# Reading a Nanobody Interface on a Bacterial Tetratricopeptide Repeat Protein

The surface covered here belongs to a small bacterial tetratricopeptide repeat protein, a fold built from packed helices. The binder lies mostly across two helical stretches, one near each end of the target chain. Together they offer greasy patches, an exposed aromatic ring, and both acidic and basic side chains.

Target sequence: MAIQHLQALELAAQGDWNGAHRLIQNYEDSFACMIHGYLHYVEGDKGNAAYWYQRAGRSVPASSLSEEFDRLYNLAKQI

The binder is a nanobody, a single antibody domain that reaches its target mainly through three loops, CDR1 to CDR3. Its residues are numbered sequentially along the chain, not by an antibody scheme.

Starting binder sequence: QVQLVESGGGLVQAGGSLRLSCAASGRGVSIQFMGWFRQAPGKERDIVAAILWDSGTAYYADSVKGRFTISRDNAKNTVYLQMNSLKPEDTAVYYCNAFVRPTRTGRYVASWGQGTQVTVSS

Modelled complex:
């Protein structure tokens, strides 16, 4: 689990949104749902972003995309 | 801006061992984690192992757990992959990877080595 979270975040950081999505869509744990929601938010798909964040018990963040990436990456390091 | 130089690949019989090394060089970068990916013909590049640079926490793909060990030497900016009990399905080009952040508030950047061939014969 944790290695796939790191891989998805690295792919996202490289701008490989499709690669990150193909990887993370295979997982439904809470953290994977947040990463999944983040990818949709980056794509501008607010409806799907809200869906995936809600599955993780969260609303779509009000922070910048870069601030949310940092938050997600810091969470990944704690697992 | 980070340069990665891999070594240690080669041909080995099934059940054998190899040790890969990757030295990172470059100025003004903060390594977040380093890792190893592999790509077999006709397949996507898949992560094998990663190590967080500060803590030394290691992560492994399920297919290599118990057989491969990732480690690092902070003083040399070098990551290692000890590969034991090798199987023909481990045959791939292995790529060193570094996830870096040149500044504390800047972008994260992924850097890649040139790849080193590992071939496991039965």
């Amino acid at each position: 689990m944790a290695i796939q979270h790191l891989q998805a975040l690295e792919l996202a950081a490289q701008g490989d949104w499709n690669g990150a999505h193909r990887l993370i869509q295979n997982y439904e744990d809470s953290f994977a749902c947040m990463i999944h929601g983040y990818l949709h938010y980056v794509e501008g798909d607010k409806g799907n972003a809200a869906y995936w964040y809600q599955r993780a018990g969260r609303s779509v963040p009000a922070s910048s995309l870069s601030e949310e990436f940092d938050r997600l990456y810091n969470l990944a390091k704690q697992i | 801006q980070v340069q990665l130089v891999e070594s240690g690949g080669g041909l080995v019989q099934a059940g054998g061992s190899l040790r890969l090394s990757c030295a990172a060089s470059g100025r003004g970068v903060s390594i977040q984690f380093m890792g190893w990916f592999r790509q077999a013909p006709g397949k996507e590049r898949d992560i094998v192992a990663a190590i967080l640079w500060d803590s030394g926490t290691a992560y492994y793909a399920d297919s290599v757990k118990g057989r491969f060990t990732i480690s690092r030497d902070n003083a040399k900016n070098t990551v290692y992959l000890q590969m034991n009990s090798l199987k023909p399905e481990d045959t791939a080009v292995y790529y060193c990877n570094a996830f870096v952040r040149p500044t504390r508030t800047g972008r994260y950047v992924a850097s890649w080595g040139q790849g080193t061939q590992v071939t496991v014969s039965s």

Structures and outcomes alike are computed: a model generates each interface, and the effect on binding is predicted by scoring it, not measured.

In the starting model, F99 in CDR3 rests against target residues E10, A13, F69 and Y73. Nearby, Y108 touches F69 and Y73 and hydrogen-bonds to D70, which also pairs with the binder's R101. F33 in CDR1 meets L6, E10 and Y73. In CDR2, L52 lies on K77, and Y59 covers A2, I3 and L6. This design is the first reference. Each variant is compared with the current reference and replaces it only if predicted to be better.

## A110->H

What is the expected effect on binding of A110->H, a replacement late in CDR3? It is expected to diminish binding severely, so the reference stays. A110 is a small residue nestled against the target's E10 and Q14. With histidine, the model finds no dependable placement, so no new contacts can be read. Perhaps the larger, more polar side chain is poorly accommodated.

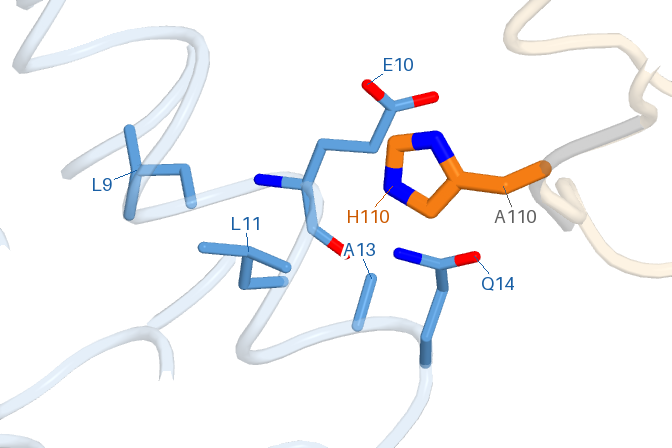
A110->H laid onto the earlier design's pose, near target residues E10, A13 and Q14; the old side chain is gray, the new one orange and the target's residues blue. Throughout, dashed lines are the polar contacts of just the one model drawn; the discussion ignores those that don't recur across predictions.

## Y59->L

Would the binder bind better or worse after Y59->L, in CDR2? Better, according to the prediction, and the replacement is carried forward. Y59 covers A2, I3 and L6. L59 keeps I3 and L6, swaps A2 for I79, and L52 now reaches L6 too. A plausible reason is that a purely greasy side chain suits these greasy neighbors.

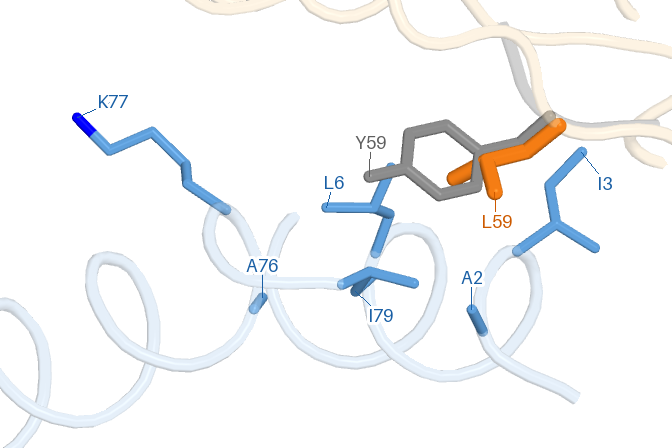
Y59->L beside target residues I3, L6 and I79.

## A98->Y/F99->S

After A98->Y/F99->S, side by side in CDR3, how well does this binder bind? Probably far less well than before; the reference is unchanged. A98 only grazes E10, whereas F99 spans E10, A13, F69 and Y73. The variant has no trustworthy pose. Serine is too small and polar to replace the phenylalanine's broad contact, which may be the problem, but the paired change prevents a firm assignment.

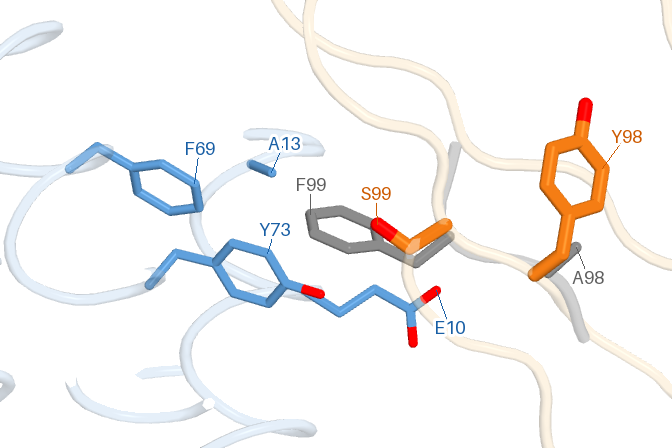
A98->Y/F99->S laid onto the earlier design's pose, near target residues E10, A13, F69 and Y73.

## L52->R

Explain what L52->R, in CDR2, does to the binding of the binder. By prediction it impairs binding badly, and the reference stands. L52 lies against L6 and K77. The model cannot place the arginine variant reliably. Arginine carries the same positive charge as K77, so repulsion is a likely contributor.

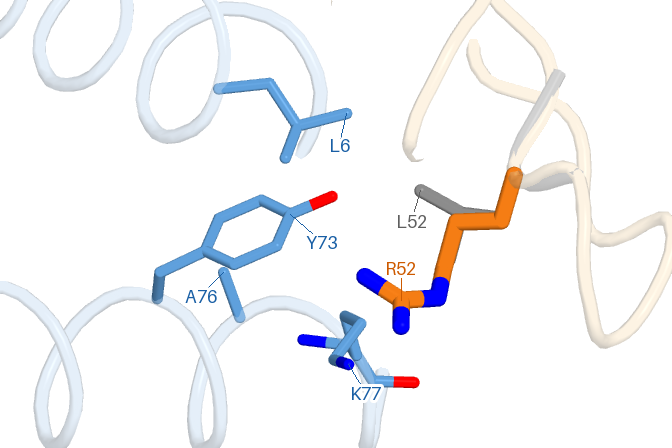
L52->R laid onto the earlier design's pose, near target residues L6, Y73 and K77.

## Q32->L

What effect on binding is expected from Q32->L, in CDR1? A plain loss, so the replacement is not kept. Both the old glutamine and the new leucine touch Y73, but the binder's Y108 loses its own contact with that ring. Whether this accounts for the result is unclear; the contacts alone do not settle it.

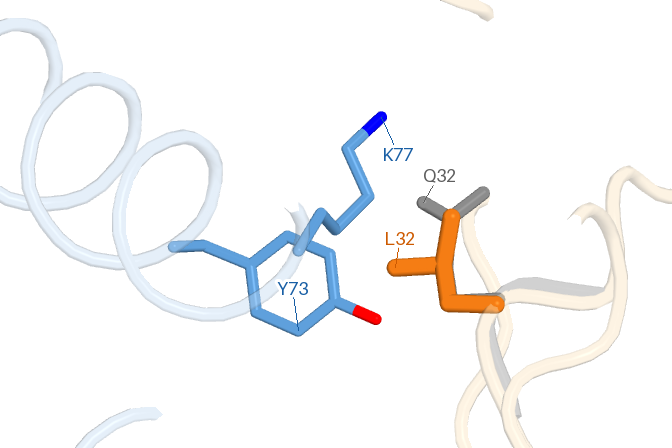
Q32->L beside target residues Y73 and K77.

## F33->I/R101->L

Would binding be better or worse after F33->I/R101->L, which alters CDR1 and CDR3 together? Much worse, apparently, on the model's ranking, and the reference holds. F33 touches L6, E10 and Y73, while R101 forms a salt bridge with D70. No reliable pose emerges for the variant. Uncharged leucine cannot pair with D70, which may contribute, though the two replacements cannot be separated.

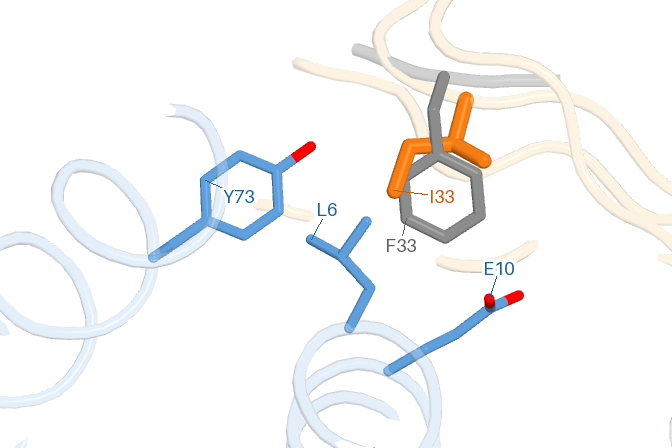
The F33->I replacement beside target residues L6, E10 and Y73.

## Y108->W/A110->Y

After Y108->W/A110->Y, both in CDR3, how well does the binder bind? Probably far less well than the reference, which remains in place. Y108 touches F69 and Y73 and hydrogen-bonds to D70; A110 sits on E10 and Q14. The new arrangement is too uncertain to read. Both incoming side chains are larger, so crowding is a reasonable suspicion, without showing which one matters more.

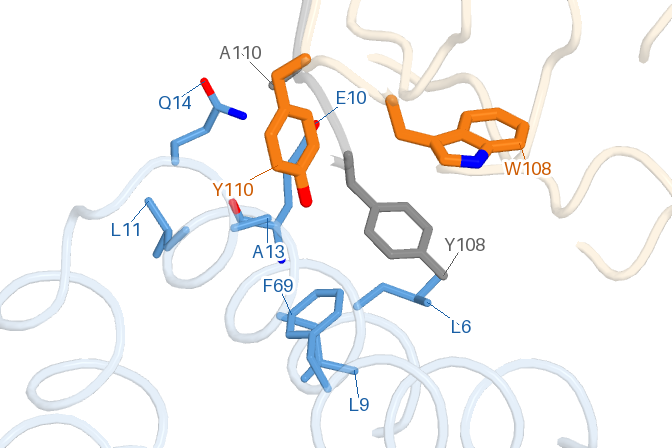
Y108->W/A110->Y laid onto the earlier design's pose, near target residues E10, Q14 and F69.

## F33->Y/A110->G

Explain what F33->Y/A110->G does to binding. The prediction is strong impairment, and neither replacement is carried forward. F33 meets L6, E10 and Y73 from CDR1, and A110 meets E10 and Q14 from CDR3. The model offers no confident view of their successors. Tyrosine keeps the aromatic ring and glycine removes a small side chain, so the contacts do not reveal which change does the harm.

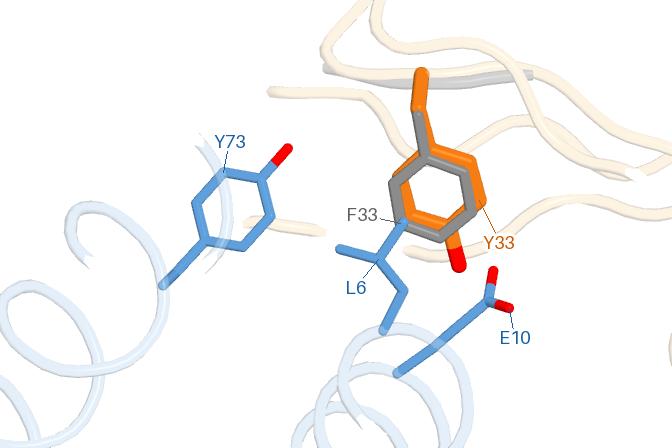
The F33->Y replacement laid onto the earlier design's pose, near target residues L6, E10 and Y73.

## Y108->L

What is the expected effect of Y108->L, taken alone? Binding is expected to diminish greatly, leaving the reference as it was. Y108 combines contact with F69 and Y73 and a hydrogen bond to D70. The leucine variant has no well-defined pose. Leucine lacks both the aromatic ring and the hydroxyl group, a likely reason for the loss.

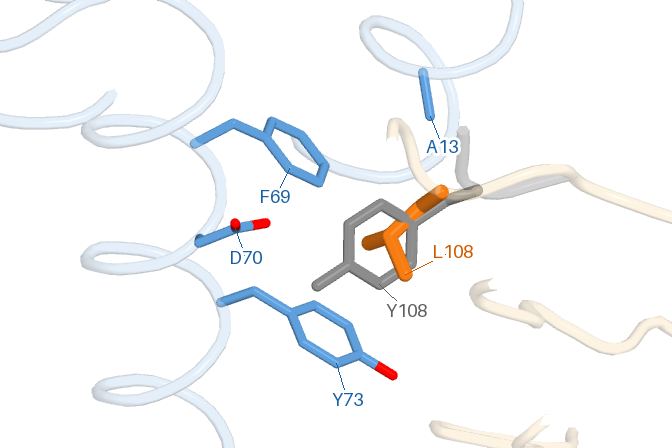
Y108->L beside target residues F69, D70 and Y73.

## F33->L

Would the binder do better or worse after F33->L, now without a second replacement? Far worse, the prediction says, so F33 stays. It is the CDR1 residue against L6, E10 and Y73, and the model gives no dependable position for its leucine successor. Leucine is greasy but not aromatic, and it brings no charge to face E10; either lack might matter.

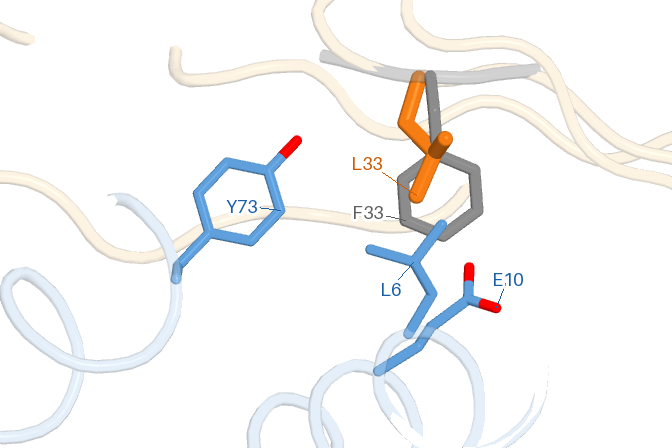
F33->L laid onto the earlier design's pose, near target residues L6, E10 and Y73.

## F33->R/T57->K

After F33->R/T57->K, in CDR1 and CDR2, how well does this binder bind? Probably better than before, and both replacements enter the reference. R33 exchanges F33's contacts for a salt bridge with E10. T57 has no steady target contact, whereas K57 hydrogen-bonds to the backbone of I79. Q32 also gains a hydrogen bond to K77.

There are costs: F37 leaves Q7, N97 loses its hydrogen bond to E10, and Y108 leaves Y73. Opposite charges at R33 and E10 plausibly help, but the two replacements' shares remain unknown.

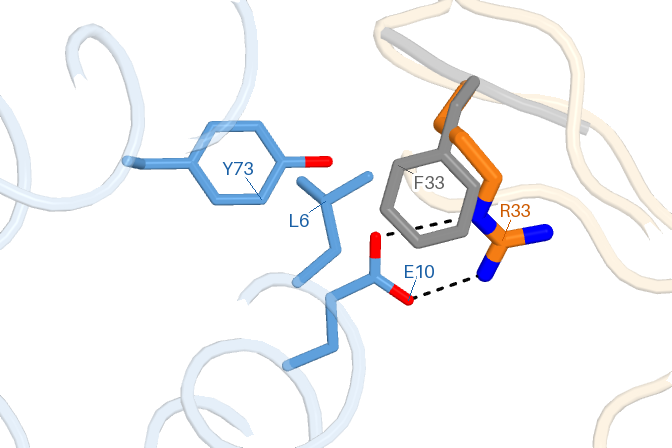
The F33->R replacement beside target residues L6, E10 and Y73.

## S55->T

Explain what S55->T, in CDR2, does to binding. It is predicted to enhance binding, and T55 is carried forward. S55 has no steady target contact, and T55 makes only marginal contact with K77. The clearer changes are next door: D54 now touches K77 and forms a salt bridge with it, while K57 adds a hydrogen bond to the backbone of A76. The benefit may therefore be indirect.

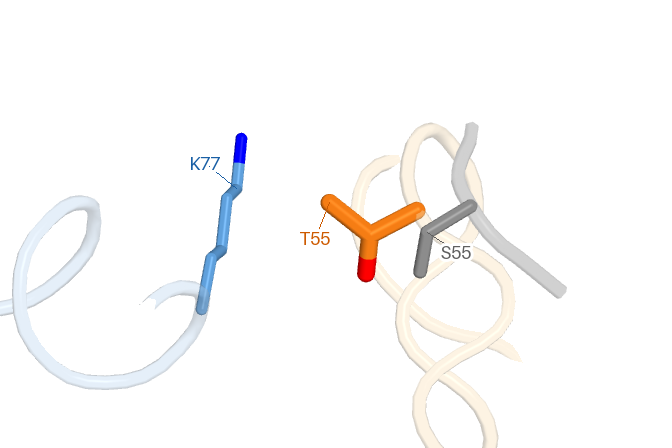
S55->T beside target residue K77.

## F99->V

What is the expected effect of F99->V on binding? A large loss, so the phenylalanine remains. V99 still touches E10 but gives up A13, F69 and Y73. Elsewhere, R33 gains L6, and Y108 gains Y73 plus a hydrogen bond from its backbone to Q14. Against that, A50 leaves I3, L52 leaves Y73, and D54 no longer rests on K77. Valine is smaller and has no aromatic ring, which probably explains its narrower reach.

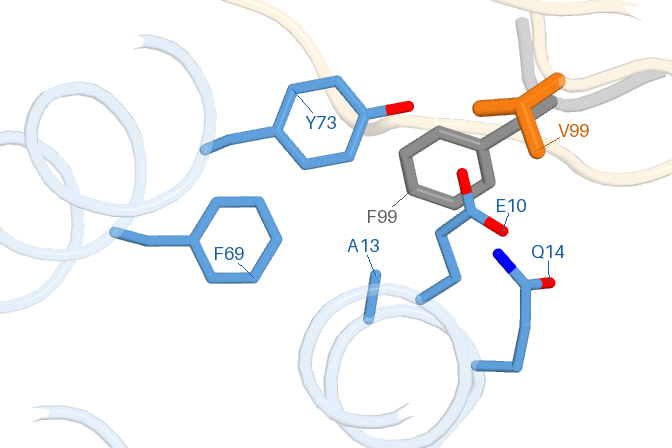
F99->V beside target residues E10, A13, F69 and Y73.

## R33->Y/K57->T

Would binding be better or worse after R33->Y/K57->T? Much worse, by the model's estimate, and the reference keeps R33 and K57. Y33 touches L6 and Y73 and hydrogen-bonds to E10, but the salt bridge is gone. T57 touches I79 without K57's hydrogen bonds to the backbone of A76 and I79.

Other contacts return: E44 pairs with R22, N97 hydrogen-bonds to E10, and Y108 meets Y73. Meanwhile A50 leaves I3, and L52 leaves L6 and Y73. Losing two positive charges may hurt, though their effects are not isolated.

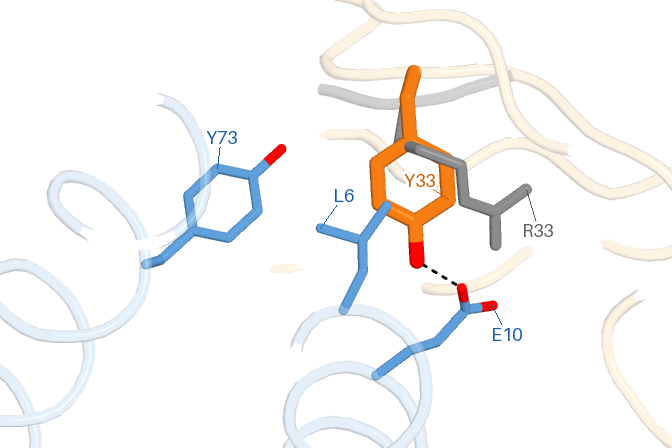
The R33->Y replacement beside target residues L6, E10 and Y73.

## F99->K

After F99->K, how well does the binder bind? Probably far less well than before; F99 is retained. This position touches E10, A13, F69 and Y73, and the model cannot settle the lysine variant there. Lysine could in principle attract E10, but it lacks the aromatic ring that meets F69 and Y73, which may outweigh that.

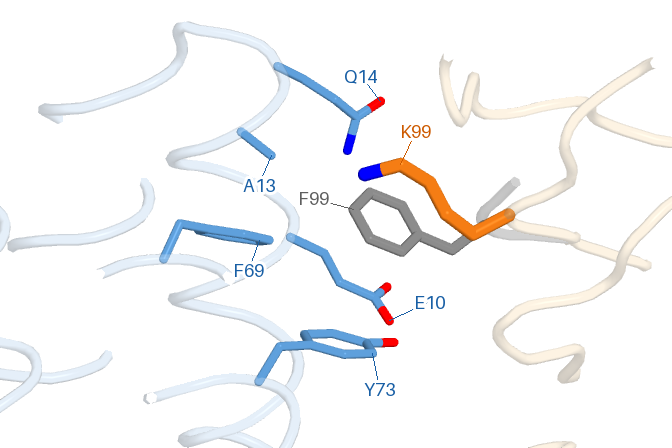
F99->K laid onto the earlier design's pose, near target residues E10, A13, F69 and Y73.

## F99->N

Explain what F99->N does to the binding of the binder. It is predicted to impair binding severely, and the reference is unchanged. Against the same four target residues, asparagine yields no pose worth interpreting. It is smaller, polar and not aromatic, so it is probably a poor substitute among these neighbors.

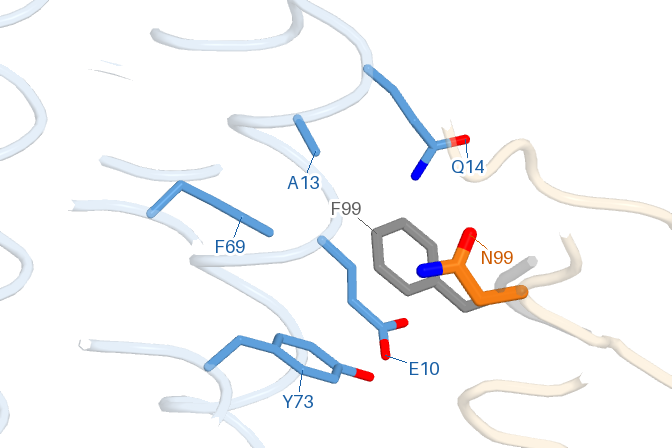
F99->N laid onto the earlier design's pose, near target residues E10, A13, F69 and Y73.

## D54->S

What is the expected effect of D54->S, in CDR2? Essentially none, so the reference keeps D54. The aspartate touches K77 and forms a salt bridge with it; S54 only skims that lysine. The contacts do not explain why so visible a loss costs so little, but this salt bridge seems to add little to the predicted binding.

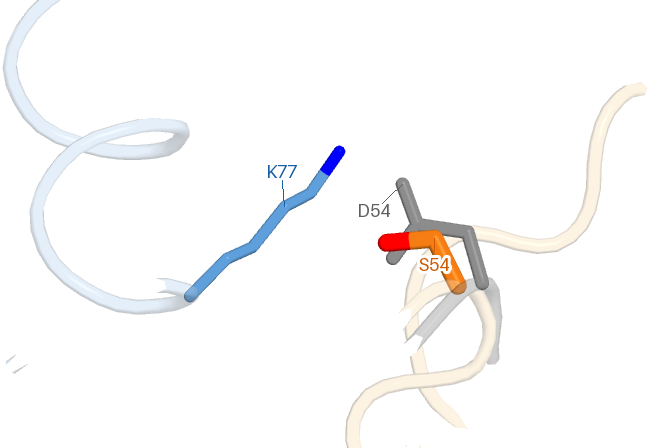
D54->S beside target residue K77.

## The final design

The overall best is the reference carrying Y59->L, F33->R/T57->K and S55->T. It is predicted to bind far better than the starting design, with a confident modelled interface.

Final binder sequence: QVQLVESGGGLVQAGGSLRLSCAASGRGVSIQRMGWFRQAPGKERDIVAAILWDTGKALYADSVKGRFTISRDNAKNTVYLQMNSLKPEDTAVYYCNAFVRPTRTGRYVASWGQGTQVTVSS

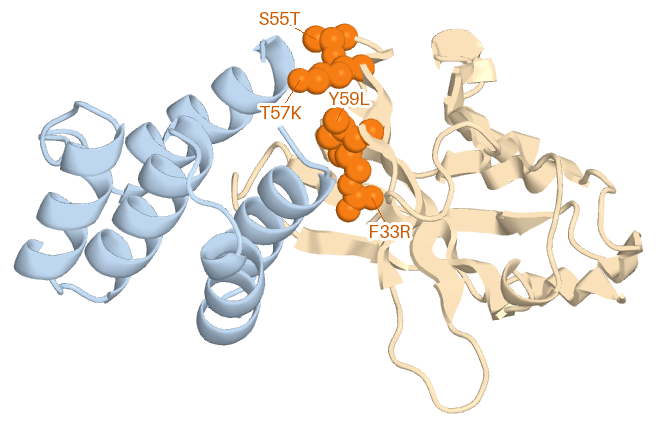
The whole final complex, with the target pale blue, the binder pale orange, and the side chains that differ from the start shown as orange spheres.

## What this target wants from a binder

The predictions favor an aromatic anchor at binder position 99, against the target's E10, A13, F69 and Y73. Valine, lysine and asparagine each fare far worse there, as does serine alongside A98->Y. Position 108 favors tyrosine, which combines a ring for F69 with a hydrogen bond to D70; leucine is a poor substitute, and tryptophan fails only in a paired test.

At position 33, arginine suits acidic E10, but its gain arrived with K57, whose side chain reaches the backbone of A76 and I79. The two are best kept together until tested apart. R101 pairs with D70, although its importance is not isolated.

In CDR2, greasy leucines suit positions 52 and 59, near L6 and, for L59, I3. Avoid a positive charge at 52, close to K77. T55 is favored, while position 54 tolerates serine. Keep Q32, and keep A110 small: histidine there is strongly disfavored, though the glycine and tyrosine results are clouded by accompanying changes.